# Designing a minibinder for Hymenobacter TonB

The target is the energy transducer TonB from Hymenobacter.

Target sequence: MGPFLQNSLRLALSYCAAFFVIQPVAAQTAAMPAKVYAYVEQMPHLPGDNSMAGIVKAIQQHVVYPPDALREQVQGRIFVTFVVAADGQEQHVAIVKGLRPDCDSAVVWAVRQLPRFEPGINKGEPVAVSFTAPVNFAITAPSPRKPGLTPR

Starting binder: DEENENKWSREELMEMYEAFKEELMERLEILREREEEGDDDDDEEDLEAMKALLRMFIYVYRMLKELDKR

The predicted pose of the binder on its target:
């Protein structure tokens, strides 16, 4: 086993660590407005559910599948981003990856229906935090709005 | 289930991790193809989207690591 292979392994490990884990997360946060954080010690959450998944689930529950999209069997995943302000209010709702305008609007509407958040906390102070969530459009029922069809 | 009292699950975090990873990998592949052909597109909008996705990908990764340490 030659020293060339040893050096390549060391370089690969350093590169992977710098790219995925060590690559400056602070630089990612610094690209945001000065008063909006990317992540903090205590991330924002909804009342009664201190989980990140709870936010995604709540958005999913408020999404109304647009009738035309359902009829055309449009399925996919939308990524939505928004800021949870220091007072817990969502702001700056935007679509990162859309599907189509009516589905995108349904997701924006769903985010705006969420109750006031518990804000993110950084060094004991509430701060604004950016959050990005996946939202799935999937047809889980076999028959959309067919009269007389019973579920199995 | 005594463990599901409004707490995040490892499986739910893994699903989010995979969702962000999949979207990031797709975007990187598209960028590689465009750079290879010298094509110019809406790089500014794509860059902002990739930054938002990457931030959440890293956060979910860190949460998974923290869960595995407990």
């Amino acid at each position: 086993m030659g020293p060339f292979l040893q050096n390549s392994l060391r370089l690969a490990l350093s590169y992977c660590a710098a790219f995925f884990v060590i690559q400056p997360v602070a630089a990612q946060t610094a690209a945001m407005p000065a008063k909006v954080y990317a992540y903090v010690e205590q991330m924002p959450h909804l009342p009664g559910d201190n989980s990140m998944a709870g936010i995604v689930k709540a958005i999913q529950q408020h999404v109304v599948y647009p009738p035309d999209a359902l009829r055309e069997q449009v399925q996919g995943r939308i990524f939505v981003t928004f800021v949870v302000a220091a007072d817990g209010q969502e702001q700056h709702v935007a679509i990162v990856k859309g599907l189509r305008p009516d589905c995108d609007s349904a997701v924006v509407w769903a985010v705006r229906q969420l109750p006031r958040f518990e804000p993110g906390i950084n060094k004991g102070e509430p701060v604004a935090v950016s959050f990005t969530a996946p939202v799935n459009f999937a047809i889980t029922a076999p028959s959309p709005r067919k009269p007389g069809l019973t579920p199995r | 289930d005594e463990e599901n009292e409004n707490k995040w699950s490892r499986e739910e975090l893994m699903e989010m991790y995979e969702a962000f990873k999949e979207e990031l990998m797709e975007r990187l592949e598209i960028l590689r193809e465009r750079e290879e052909e010298g094509d110019d597109d809406d790089d500014e909008e794509d860059l902002e989207a990739m930054k938002a996705l990457l931030r959440m990908f890293i956060y979910v990764y860190r949460m998974l690591k923290e869960l595995d340490k407990r």

All structures and binding effects described here are computed, and none come from measurements.

## Trial 1

Is M16I+M56Y+Y59K predicted to outperform the parent sequence, the best design so far?

Result: No, it underperforms badly. In the parent, binder residues Met16, Met56 and Tyr59 all pack around TonB's Met52. The variant cannot be placed reliably on the target. Branching at 16, bulk at 56 or charge at 59 could each disturb this hydrophobic cluster.

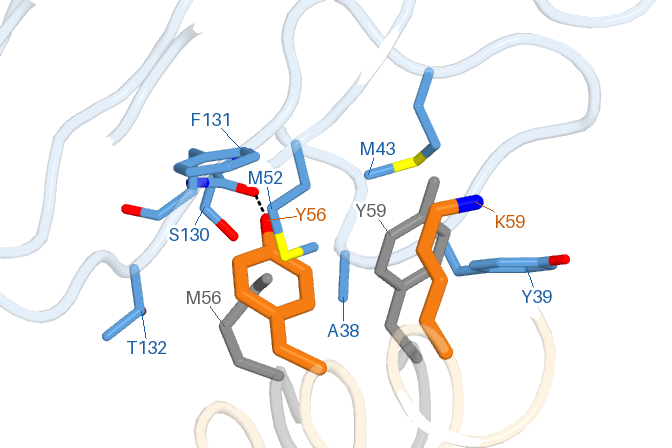
M56Y and Y59K near TonB's Tyr39, Met52 and Phe131, with old side chains gray, new ones orange and target residues blue. Dashes in these pictures mark polar contacts in a single prediction; a bond that most other predictions lack is treated as absent in the text.

## Trial 2

How does F20Q+Y59D rate in the prediction: helpful, harmful or neutral?

Result: Very harmful. The binder's Phe20 normally rests on TonB's Phe79, Thr132 and Pro134, and its Tyr59 on TonB's Tyr39, Met43 and Met52. No convincing complex emerges, plausibly because polar groups are costly to bury against these largely nonpolar patches.

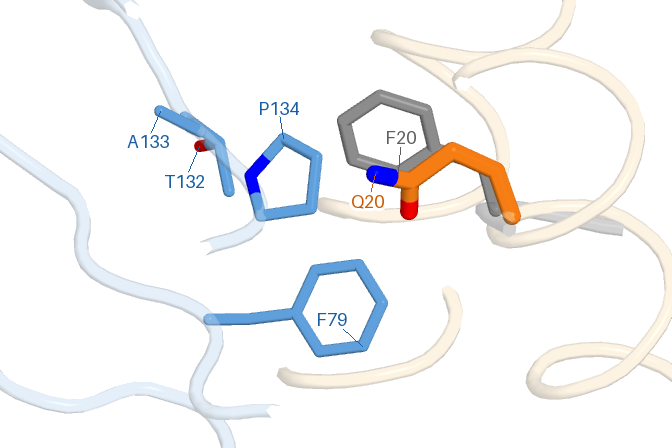
F20Q, laid onto the parent's pose, near TonB's Phe79, Thr132 and Pro134.

## Trial 3

Does F20V+E22D+E23T tend to improve or spoil modelled binding?

Result: It tends to spoil it. The binder's Glu22 and Glu23 form salt bridges with TonB's Arg77 and Lys97, respectively, beside the patch covered by binder Phe20. All three replacements are shorter and may fall short of their partners, though the variant's placement is too uncertain to tell.

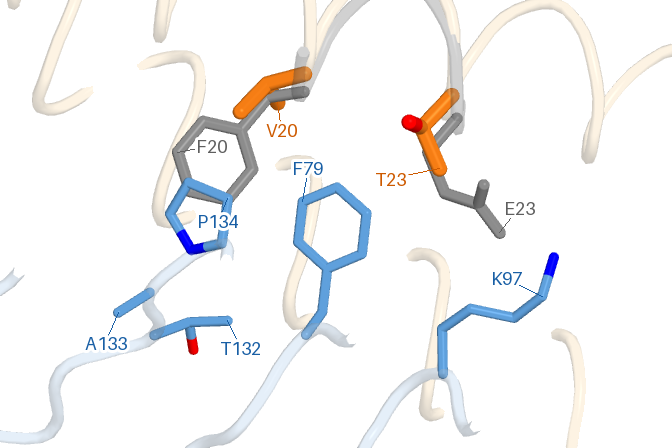
F20V and E23T, laid onto the parent's pose, near TonB's Phe79, Lys97 and Pro134.

## Trial 4

Is R27T+Y59V+M63A expected to increase affinity?

Result: Yes, an increase is expected, and this becomes the parent sequence. The binder shifts on the target. Its Arg27 hydrogen bond to TonB's Val96 backbone gives way to Thr27 packing and hydrogen bonding with TonB's Lys97. Binder Val59 keeps TonB's Tyr39 and Met52 but loses Met43, while binder Ala63 grazes Met52, where Met63 had no lasting contact. Smaller side chains may let the helices settle better, but no substitution earns the credit alone.

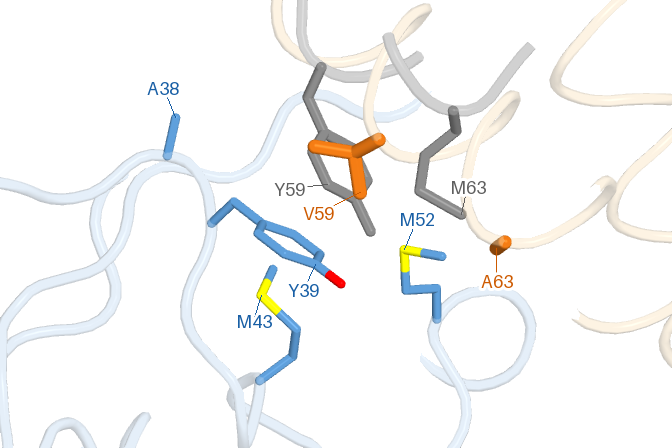
Y59V and M63A near TonB's Ala38, Tyr39, Met43 and Met52.

## Trial 5

Is M16F+L31S+A63F likely to hurt the predicted interaction?

Result: Yes, it likely hurts. Binder Phe16 adds TonB's Met52 to the methionine's contacts with Ala53, Val56 and Pro134, and binder Phe63 reaches TonB's Tyr39 and Met43. Position 31 stays off the interface. However, the binder moves, its Ala19 leaving TonB's Pro134 and its Val59 leaving Met52. The new rings may gain contacts at the expense of overall fit.

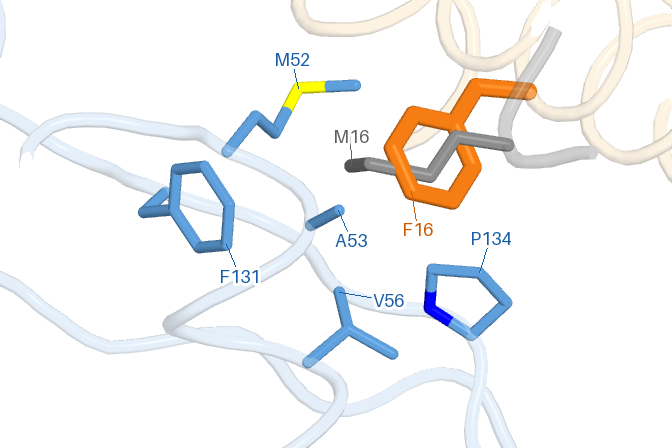
M16F near TonB's Met52, Ala53, Val56 and Pro134.

## Trial 6

What happens to computed binding when the binder carries D42G+M50L+M56A?

Result: It probably improves, and all three substitutions are kept. Binder Met56 touches TonB's Phe131 and Thr132, whereas Ala56 touches only Thr132. Binder loop position 42 has no regular partner either way, and Leu50 gives up a faint contact with TonB's Cys16. The binder repositions, its Trp8 meeting TonB's Tyr39 and Met52 and its Glu5 making a backbone hydrogen bond with TonB's Asn50. Less bulk against the target's strand may allow this new seating.

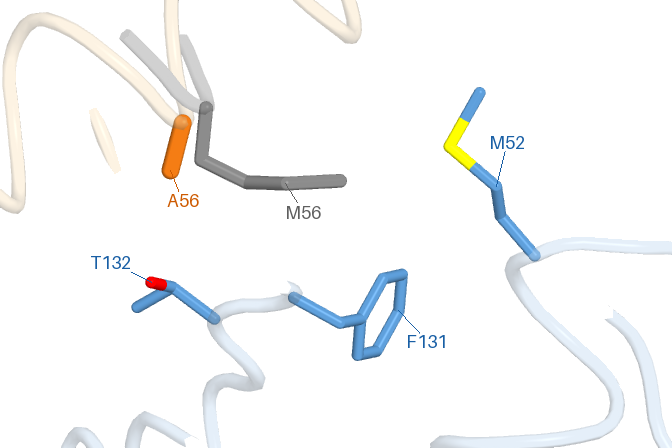
M56A near TonB's Met52, Phe131 and Thr132.

## Trial 7

Is L24I+A52I predicted to bind better than the parent sequence?

Result: Yes, and both substitutions carry forward. Binder Ala52 touches only TonB's Val96, while isoleucine also reaches Thr132, perhaps filling spare room over the strands. Position 24 stays clear of the target, though it could affect the binder's own packing. Binder Met16 gains contact with TonB's Pro134 and binder Thr27 with Lys97, while the recent Glu5 and Trp8 contacts disappear.

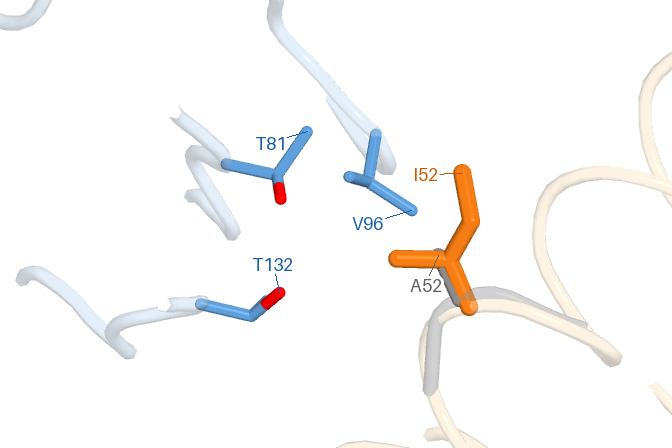
A52I near TonB's Thr81, Val96 and Thr132.

## Trial 8

Should R62I+A63S help, hurt or be neutral in the model?

Result: Neutral, so the parent stays. Binder Ile62 leans on TonB's Tyr39 as arginine does, suggesting that the charge matters little here. Binder Ser63, like alanine, only skims TonB's Tyr39 and Met52.

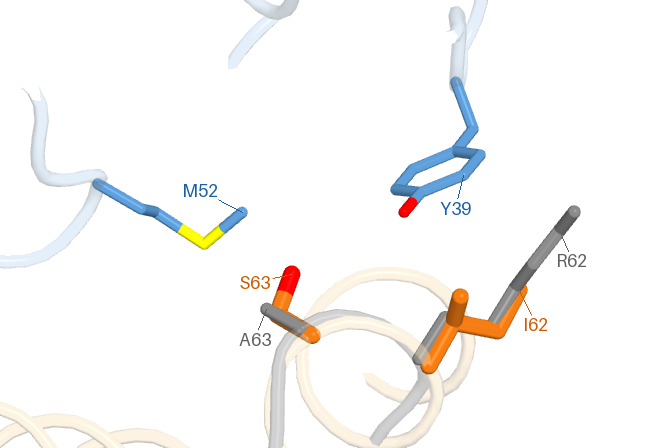
R62I and A63S near TonB's Tyr39 and Met52, with the old binder laid onto the new pose.

## Trial 9

Is D1S+F20A+E23D expected to strengthen or weaken binding?

Result: To weaken it sharply. Binder Asp1 has no stable partner, but Phe20 and Glu23 both lie against TonB's Phe79, with Glu23 also along Lys97. The variant finds no dependable binding position. Removing the ring and shortening the acid probably leave this surface poorly covered.

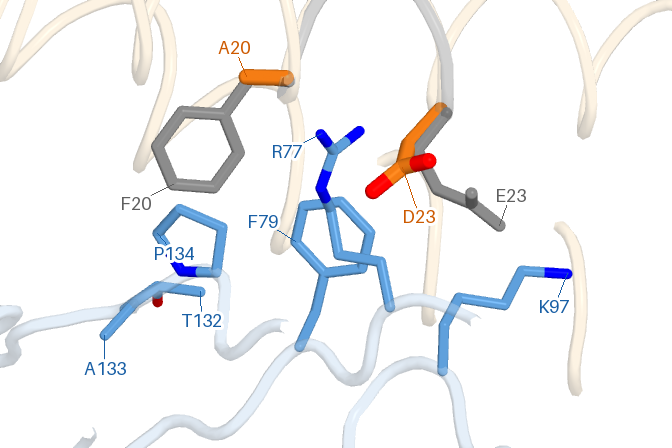
E23D and F20A, laid onto the parent's pose, near TonB's Phe79, Lys97 and Pro134.

## Trial 10

Should E23M+D46Y+R62I raise predicted affinity?

Result: No, a large decrease is expected. Binder Met23 preserves the packing on TonB's Phe79 and Lys97, and Ile62 that on Tyr39. Binder Tyr46, however, loses the aspartate's salt bridge to Lys97 and finds no replacement. The binder shifts, and its Thr27 and Ala49 stop packing on that lysine. Since R62I is tolerated in trial 8, removing the acids around Lys97 is the likelier cause.

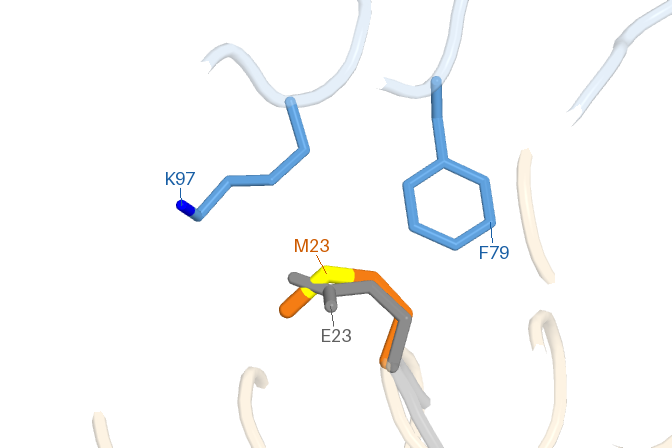
E23M near TonB's Phe79 and Lys97.

## Trial 11

Is F20W likely to harm the modelled interaction?

Result: Yes, severely. This substitution alone leaves no credible bound arrangement. Tryptophan is aromatic too, but may be too large for the space that phenylalanine occupies against TonB's Phe79, Thr132 and Pro134. With the smaller replacements also faring poorly, albeit in combinations, this suggests a site that demands a particular shape.

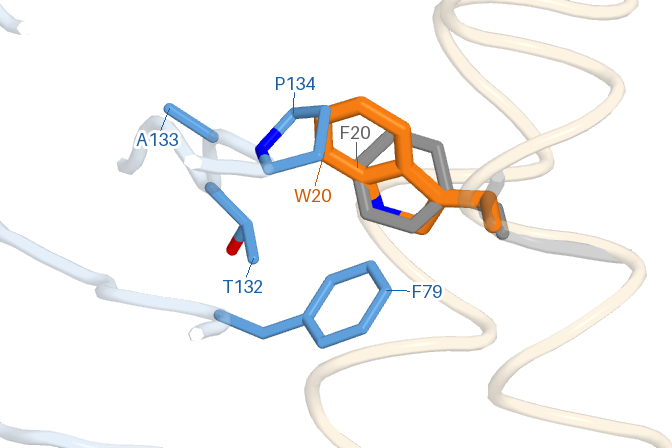
F20W, laid onto the parent's pose, near TonB's Phe79, Thr132 and Pro134.

## Trial 12

How does predicted binding respond to L53Q?

Result: It deteriorates greatly. Binder Leu53 sits on TonB's Phe79 and Val96, but glutamine keeps only Val96. Binder Thr27 and Ala49 also lose their packing on TonB's Lys97, and binder Val59 leaves Met52, although binder Trp8 gains it. A polar amide apparently cannot replace leucine on this hydrophobic patch.

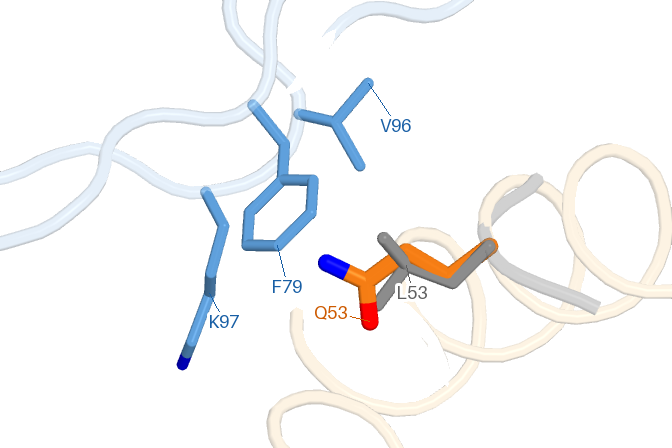
L53Q near TonB's Phe79, Val96 and Lys97.

## Trial 13

Does R55K+A63K beat the parent sequence in computed binding?

Result: No, they perform alike, and the parent is retained. Binder Lys55 loses the arginine's contact with TonB's Ala38, as does binder Val59. In exchange, binder Lys63 lies more fully on TonB's Tyr39 and Met52 than alanine does, and binder Glu66 hydrogen bonds to Tyr39. These gains and losses may cancel.

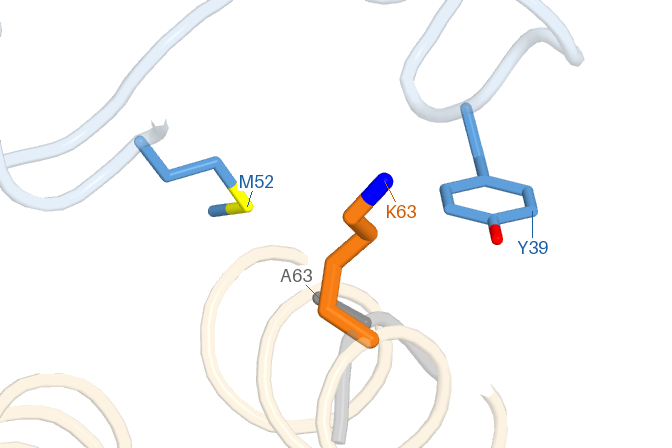
A63K near TonB's Tyr39 and Met52.

## Trial 14

Is the predicted effect of E12K+D46F+A56K helpful, harmful or neutral?

Result: Strongly harmful. The substitutions remove the acids through which binder Glu12 and Asp46 pair with TonB's Lys57 and Lys97, and put a long, charged chain where binder Ala56 meets TonB's Thr132. No trustworthy complex forms. Repulsion, lost salt bridges and crowding could all contribute.

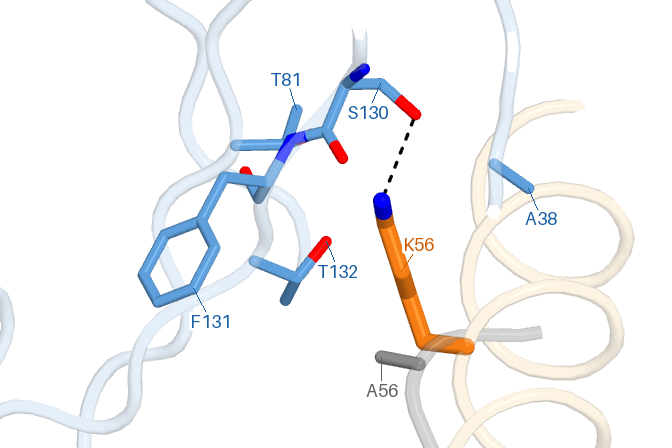
A56K near TonB's Thr81, Phe131 and Thr132.

## Trial 15

Does W8K tend to improve or spoil computed binding?

Result: It tends to improve it, making this the parent sequence. Neither tryptophan nor lysine at binder position 8 touches TonB consistently, although binder Met16 gains packing on TonB's Met52. Lysine may suit an exposed helix position better, but the contacts do not fully explain the gain.

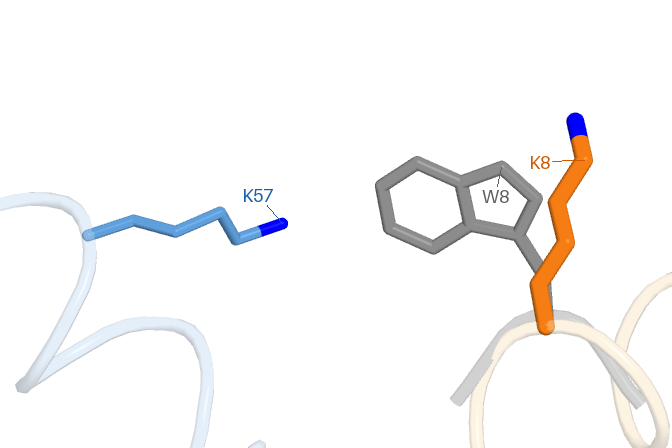
W8K with TonB's Lys57.

## Trial 16

Is D1S+K7R+R34K expected to increase affinity?

Result: No change is expected, so the parent stands. None of these binder positions engages TonB before or after, and the two swaps in the first helix preserve positive charge.

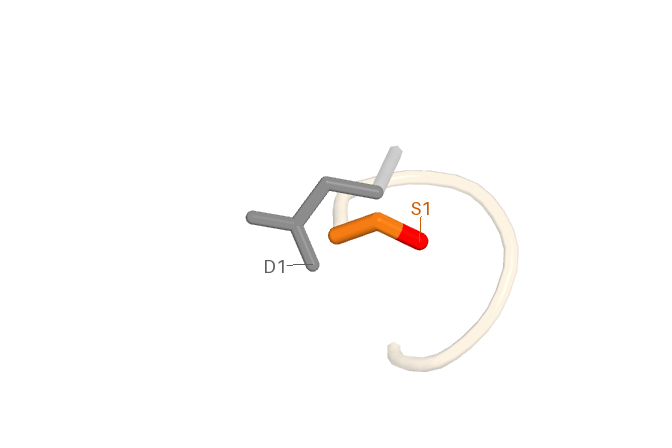
D1S, with no target residue close enough to be drawn.

## What TonB wants from a binder

The best design comes from trial 15 and carries W8K+L24I+R27T+D42G+M50L+A52I+M56A+Y59V+M63A. It is predicted to bind far better than the starting binder, with a confidently modelled interface.

Final sequence: DEENENKKSREELMEMYEAFKEEIMETLEILREREEEGDDDGDEEDLEALKILLRAFIVVYRALKELDKR

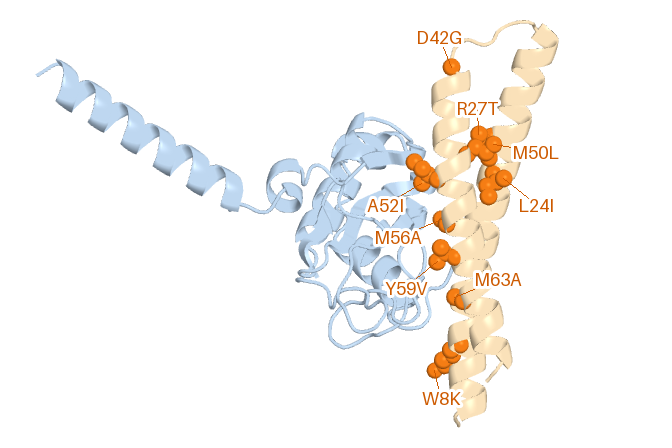
The final complex, with TonB pale blue, the binder pale orange and side chains that differ from the start as orange spheres.

The predictions favor a closely fitted hydrophobic center. Binder Phe20 and Leu53, flanking TonB's Phe79, have the clearest support, since a single substitution at either is very costly. Binder Met16 covers TonB's Met52, Ala53, Val56 and Pro134. The better designs also combine Ile52 on TonB's Val96, a small Ala56 on Thr132 and a compact, nonpolar Val59 on Tyr39 and Met52, though each arrives with other substitutions.

Around this center, the predictions favor acids facing the target's basic residues: binder Glu12 with TonB's Lys57, Glu22 with Arg77, and Glu23 and Asp46 beside Lys97, which also hydrogen bonds to binder Thr27. Binder positions 55, 62 and 63 tolerate some variety, and lysine is preferred to tryptophan at 8.

The predictions argue against resizing binder Phe20 or making position 53 polar. With less certainty, they also discourage replacing Met16, adding bulk at 56, placing charge at 59 and removing the acids around TonB's lysines.